# Substitutions in a minibinder against a phage nuclease domain

The target is a Phage-Barnase-EndoU-ColicinE5/D-RelE like nuclease 3 domain-containing protein, possibly just one domain of it.

Target sequence: MGSGYNGYMHTKGANERFKPKKLMNELRNSGVKYTEKDVVLVTKNYNGKLLWLEKGNELSGLEHIEMRHRNDFDANTNIQDLLMKILASKPLKHFSRKKGKELADIYLYKVNSKLYLVAYGDNGYIVSFYPYGEGGNYV

Starting binder: QSLYELFRFLRPYFKDPEFETWLREMIEDYERELANGGGMSEEERREREEILAGLRYMLREVRKAQ

A model of the two together, with the target as the first chain:
Amino acid sequence: MGSGYNGYMHTKGANERFKPKKLMNELRNSGVKYTEKDVVLVTKNYNGKLLWLEKGNELSGLEHIEMRHRNDFDANTNIQDLLMKILASKPLKHFSRKKGKELADIYLYKVNSKLYLVAYGDNGYIVSFYPYGEGGNYV
Amino acid sequence: QSLYELFRFLRPYFKDPEFETWLREMIEDYERELANGGGMSEEERREREEILAGLRYMLREVRKAQ
Repeated sequence: MGSGYNGYMHTKGANERFKPKKLMNELRNSGVKYTEKDVVLVTKNYNGKLLWLEKGNELSGLEHIEMRHRNDFDANTNIQDLLMKILASKPLKHFSRKKGKELADIYLYKVNSKLYLVAYGDNGYIVSFYPYGEGGNYV
Repeated sequence: QSLYELFRFLRPYFKDPEFETWLREMIEDYERELANGGGMSEEERREREEILAGLRYMLREVRKAQ
């Protein structure tokens, strides 16, 4: 239980829950560039858009979220489960980053009285995931 | 730390009037929830107060940018 968030990508239950075969087939057939061995979540938002999260690195993906924001979530929160739940809900606001260099738009959510930001691009690549105001330290 | 990164990420939208409108609407929502919070646990109240404080701070920064 303790540090198990890094291990969820490879459990059998996690594969069926986070990478169902039907959605993985849709991703394979979509034509987007992705690294299949690094996919840790594939899901659809409330409008049916196919989105995916890769293991990533310090700049994007699950490792970025874990390294930069783990302490912003409750210790018992599975980030992939929460992200699926949030993406299934209708965002309150959508802000487009139209400046050419940005690969992702901003989607803002209120779920269970908490605010969240998800950044994902037109192709469905999930860049990052932030809870707003939880556990923040503004020293 | 998360709110600091969130501010940096949202800073390009500070001059967007729809963003300020969203902030004001969220502030009003949280104020109403706290005013009508019968049945709310102390932890739930504290979380909302922290979020509301952050939203108010962000609105101040948005107005400075305009």

All structures and binding outcomes here are computed predictions, not laboratory measurements.

Design 1. The predicted verdict on Q1S/W22F is a neutral change. Neither glutamine nor serine at the binder's N-terminus holds a steady target contact. In helix 2, phenylalanine rests against target K93 and L108 as tryptophan does, and also meets L92. The smaller ring appears adequate, but the starting binder remains the working design.

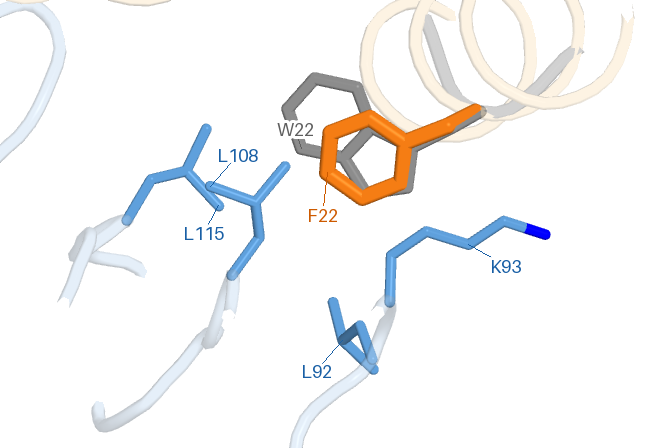
W22F beside target L92, K93, L108 and L115, with the old side chain gray, the new one orange and the target's residues blue. Only one of the repeated predictions is pictured each time, with dashes for its possible hydrogen bonds; the text follows the consensus of the predictions, so the two can differ.

Design 2. The Q1I mutant is expected to bind less avidly than the working design. With isoleucine at the N-terminus, the binder has no reliably placed pose. Since Q1 has no steady partner to lose, the contacts do not explain this result.

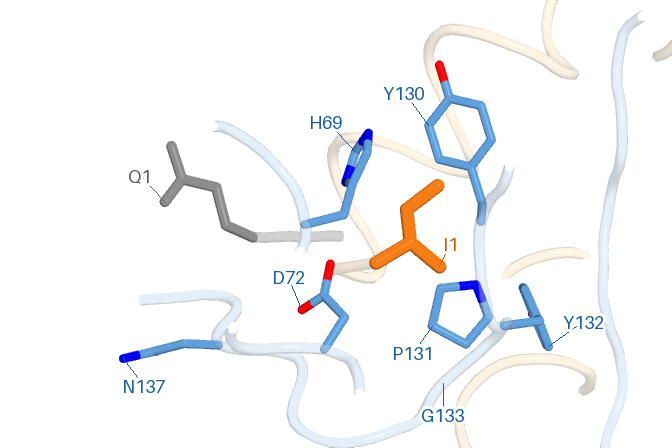
Q1I laid onto the earlier design's pose, near target H69, D72, Y130 and Y132.

Design 3. M26A likely disfavors complex formation. Binder M26, in helix 2, lies against target L92, and the alanine variant cannot be placed with confidence. A lone methyl group is probably too short to cover this hydrophobic spot.

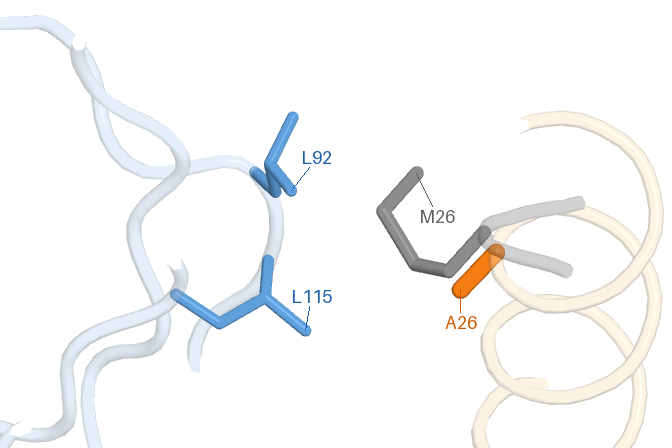
M26A with target L92 and L115.

Design 4. If E47R is introduced, predicted binding stays about the same. Binder E47, in helix 3, forms a salt bridge with target K114. Arginine pairs with target D74 instead, while lying against the like-charged K114. The new attraction may simply offset what is given up, and the substitution is not kept.

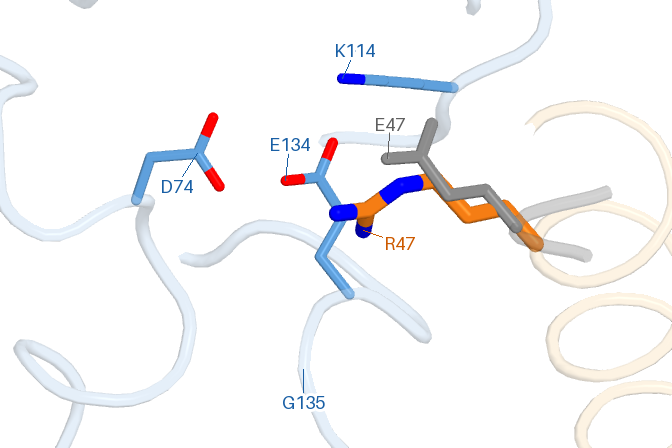
E47R with target D74, K114 and E134.

Design 5. Swap in F9L and the modelled binder performs much like the working design, which stays unchanged. In helix 1, F9 spans target I106, L117, A119 and Y130, whereas leucine reaches only Y130. Elsewhere, the backbone of binder G54 gains a hydrogen bond to target Y138, and binder I51 leaves target Y132. Despite its broad contact, the ring seems dispensable.

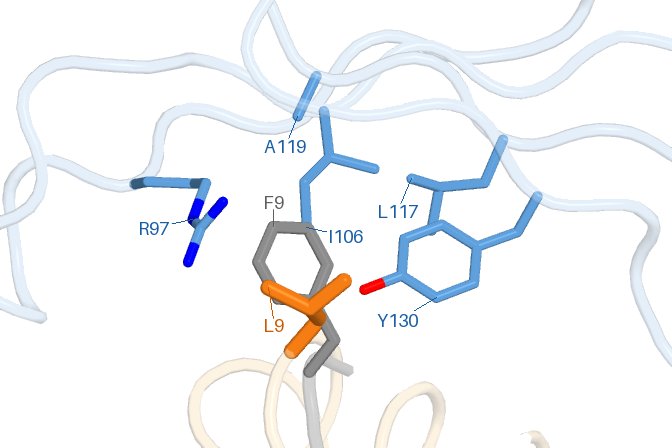
F9L with target I106, L117, A119 and Y130.

Design 6. Swapping in W22F alone is predicted to leave an equally good binder. As in design 1, phenylalanine keeps target K93 and L108 and adds L92. The pair's neutral result therefore does not seem to hide opposing effects. The working design retains W22.

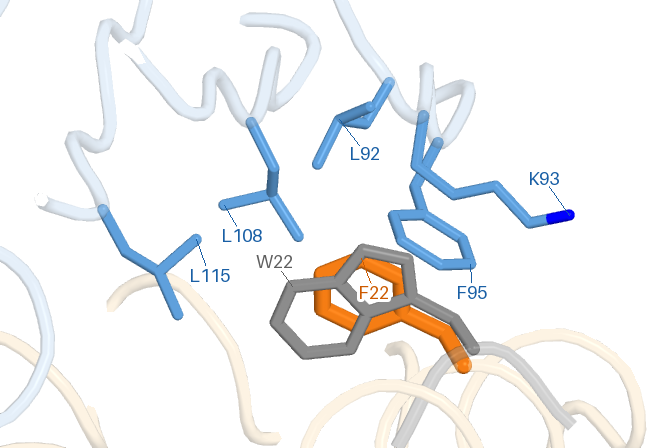
W22F with target L92, K93, F95 and L108.

Design 7. For S2N, the forecast is a neutral change. Binder S2, early in helix 1, hydrogen-bonds to target D72. Asparagine still touches D72 but lacks that bond, which suggests that it contributes little, as is common where water competes for polar groups. Serine stays.

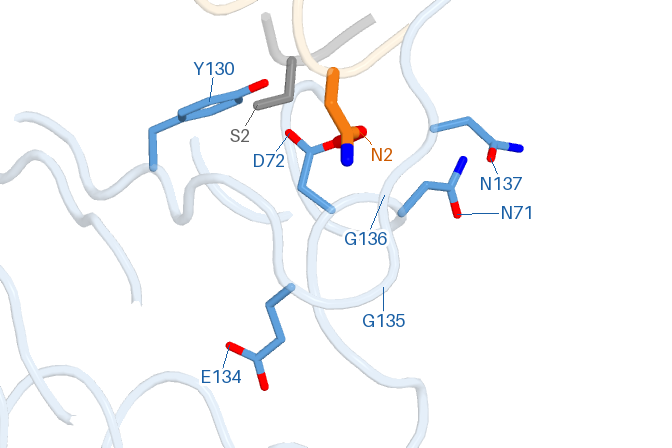
S2N with target N71, D72 and Y130.

Design 8. The F19D mutant should, by prediction, bind less avidly than the working design. Binder F19, in helix 2, rests on target F95, and with aspartate no dependable pose emerges. A short, charged side chain is presumably a poor partner for that aromatic ring.

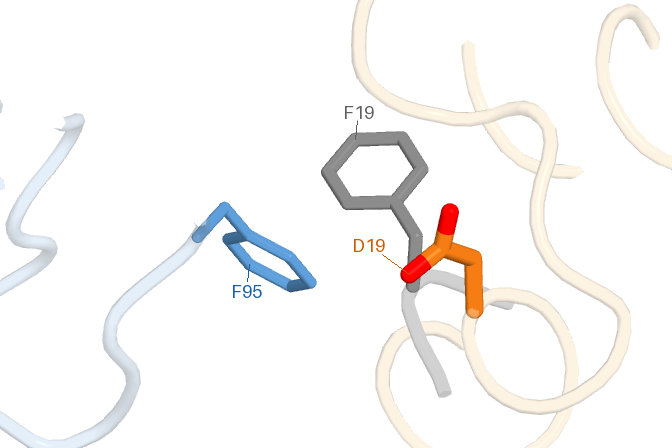
F19D laid onto the earlier design's pose, beside target F95.

Design 9. M26L likely favors complex formation and is carried into the working design. Leucine keeps methionine's contact with target L92. In helix 1, L10 moves from target L117 to F95, and Y13 gains a hydrogen bond to the backbone of target S96. Binder S2 loses its bond to D72, and F9 leaves target A119. Leucine supplies the bulk that alanine lacks and is less flexible than methionine, so it may seat the helices better.

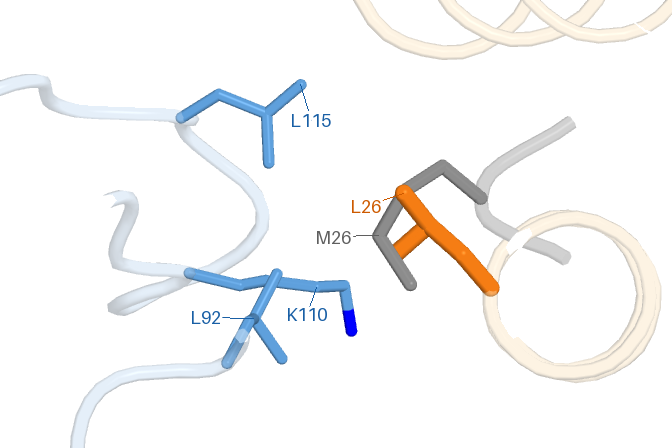
M26L with target L92, K110 and L115.

Design 10. If Y4H is introduced, binding is expected to weaken. Neither side chain at this helix 1 position steadily touches the target. Binder G54 and L55 actually gain backbone hydrogen bonds to target Y132, so the contacts leave the decline unexplained.

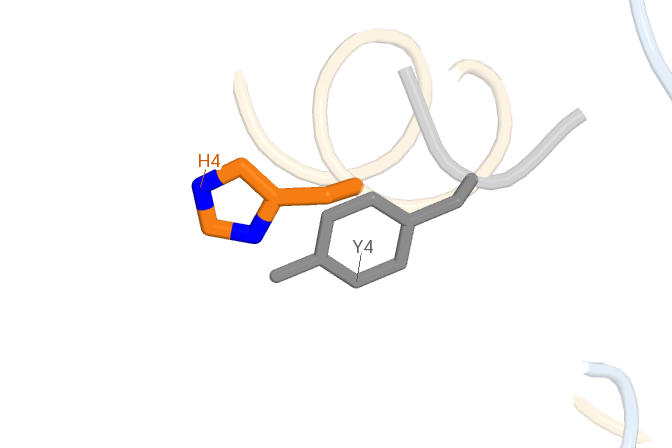
Y4H with the old binder laid onto the new pose and no target residue close enough to draw.

Design 11. Swap in F9D/E47R and the predicted result is a far stronger binder, which becomes the working design. In helix 1, F9, by now touching only target I106, gives way to an aspartate that contacts L117 and hydrogen-bonds to target Y130 and Y132. Tyrosine hydroxyls are natural donors to a carboxylate. In helix 3, R47 lies against target K114, which E47 only grazes. Binder D16 gains a salt bridge with target K98, while binder E33 and R48 lose hydrogen bonds to target S113. The neutral result of E47R in design 4 hints at D9 as the cause, but that background differs and F9D is never tested alone.

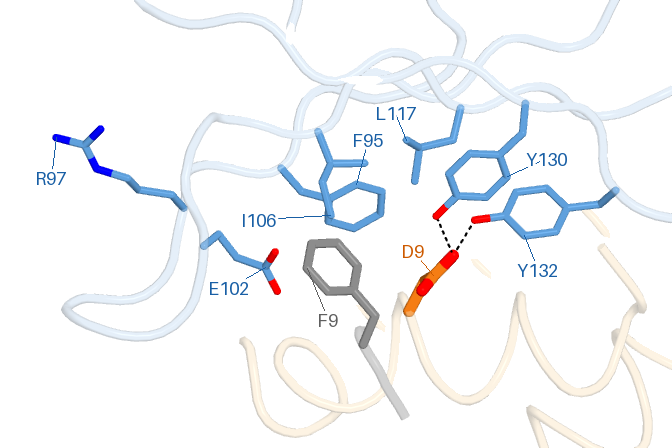
F9D with target I106, L117, Y130 and Y132.

Design 12. Swapping in Y13N/W22E is expected to leave a much weaker binder. Binder Y13, in helix 1, lies on target F95 and K98 and bonds to the S96 backbone, while W22 covers target L92, K93, F95 and L108. The variant has no trustworthy pose. Replacing both rings with smaller polar groups probably strips this largely nonpolar patch of its partners, though their shares cannot be separated.

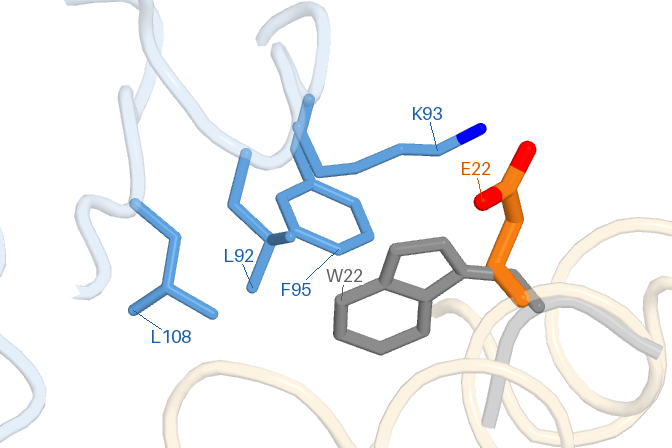
W22E laid onto the earlier design's pose, with target L92, K93, F95 and L108.

Design 13. The predicted verdict on Y13Q is a setback. Glutamine hydrogen-bonds to target K93 but gives up tyrosine's contacts with F95, S96 and K98. Binder D9 loses its bond to Y130 and pairs with target R97, and the D16 bridge to K98 disappears. The new polar contacts apparently cannot replace a side chain that offers both a ring and a hydroxyl.

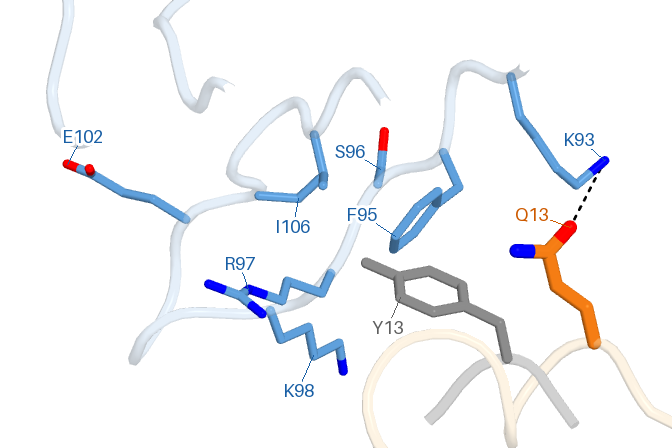
Y13Q with target K93, F95, S96 and K98.

Design 14. The E5I mutant is predicted to bind less avidly than the working design. Binder E5, in helix 1, only brushes target Y132, whereas isoleucine settles against target H69 and Y130. Binder Q1 and L3 lose target G133, and D9 leaves L117. These exchanges give no clear cause, although a beta-branched side chain may suit the helix less well.

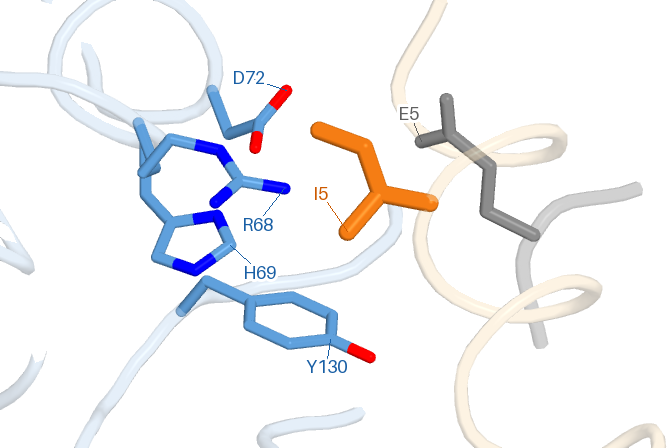
E5I with target R68, H69, D72 and Y130.

Design 15. L6R likely disfavors complex formation, and strongly. Binder L6, in helix 1, lies against target Y132. Arginine instead forms a salt bridge with target D72 and bonds to the backbone of target E134. The pose shifts, and binder D9 loses its bond to Y132. A long, charged side chain seems a poor substitute for nonpolar contact with this ring, even when it finds partners.

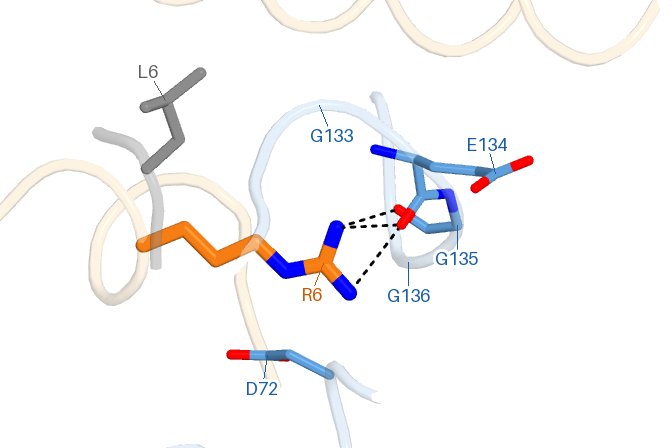
L6R with the old binder laid onto the new pose, near target D72, G133 and E134.

Design 16. If E33S is introduced, predicted binding weakens sharply. Binder E33, in helix 2, forms a salt bridge with target K110. Serine, short and uncharged, finds no steady partner, and the pose shifts. The charge pair probably anchors this end of the helix.

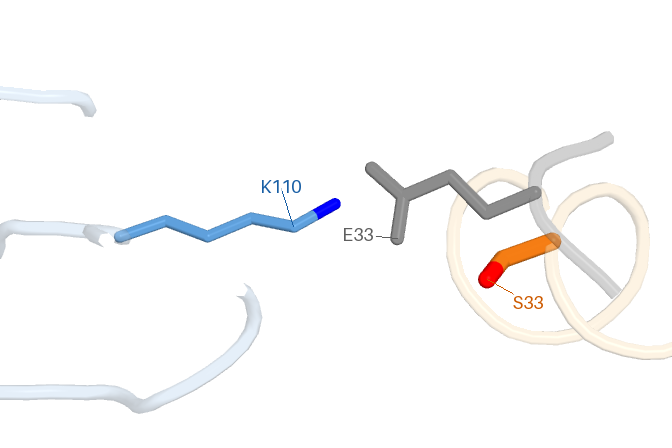
E33S beside target K110.

Design 17. Swap in W22F and the binder is now predicted to be stronger, so the substitution enters the working design. Both rings touch target L92, K93, F95 and L108. The changes lie elsewhere: binder S2 gains target D72 and Y132, and E5 gains H69. Binder Q1 and L3 leave G133 and D9 leaves L117, as in design 14, so those contacts look expendable. Neutral in design 6, the smaller ring may fit better once L26, D9 and R47 are present.

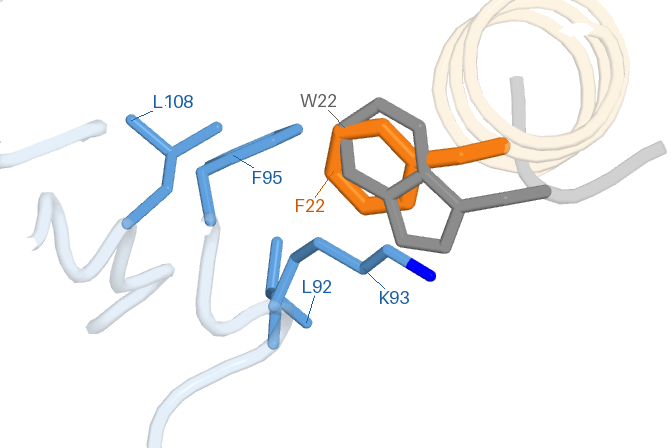
W22F with target L92, K93, F95 and L108.

Design 18. Swapping in E5F is expected to leave an equally good binder. Binder E5 now rests on target H69 and Y130, with its backbone hydrogen-bonded to Y130, and phenylalanine reproduces all of this. The charge seems unnecessary, and nonpolar character alone is unlikely to explain design 14. Glutamate stays.

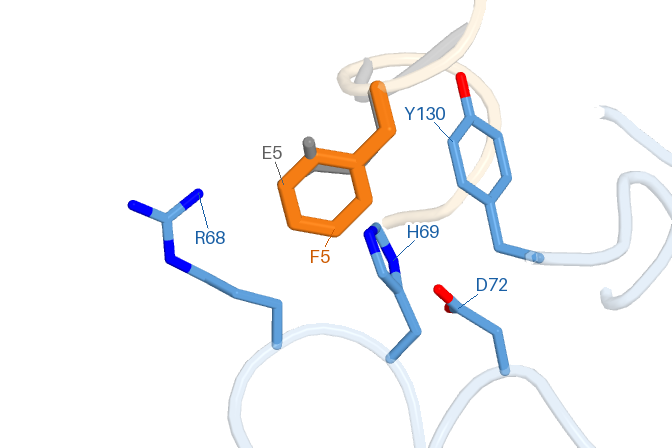
E5F with target R68, H69, D72 and Y130.

Design 19. For L6N/Y30W, the forecast is a large setback. Binder L6 contacts target Y132 and bonds through its backbone to Y130, whereas asparagine only skims them. In helix 2, tryptophan keeps Y30's contacts with target K110, S113 and L115 and adds K114, but has no hydroxyl and loses the bond to the S113 backbone. Binder E5 also loses Y130. Either substitution could be responsible, though design 15 likewise suggests that position 6 tolerates polar side chains poorly.

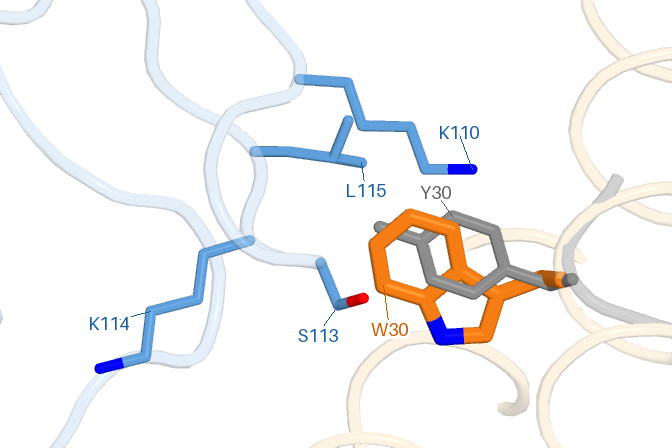
Y30W with target K110, S113, K114 and L115.

The best binder is design 17, which carries F9D/W22F/M26L/E47R. It has a confidently modelled interface and is predicted to bind far better than the start.

Final binder: QSLYELFRDLRPYFKDPEFETFLRELIEDYERELANGGGMSEEERRRREEILAGLRYMLREVRKAQ

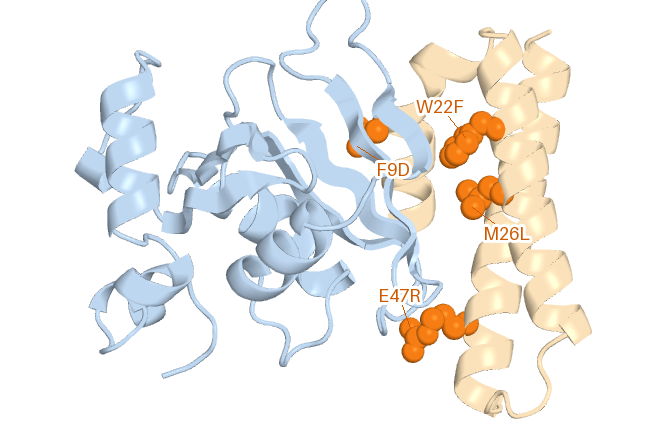
The final complex, with the target pale blue, the binder pale orange and the side chains that differ from the start as orange spheres.

The predictions favor nonpolar cover for the target's strand residues L92, F95, L108 and L115. The binder supplies it with aromatic rings at 13, 19 and 22 and leucine at 26, with tyrosine at 13 also reaching the S96 backbone. Around target Y130 and Y132, they favor leucine at binder position 6 and a hydrogen-bonding aspartate at 9, although D9's benefit is seen only together with R47. Near target K110 and S113, they favor glutamate at 33 and, less certainly, tyrosine at 30.

The predictions argue against shrinking position 26 to alanine, removing the acid at 33, or putting polar side chains in place of L6 and the rings facing F95. Binder positions 2, 5 and 47 allow some variation, but isoleucine at 1 or 5 and histidine at 4 are disfavored for reasons the contacts do not reveal.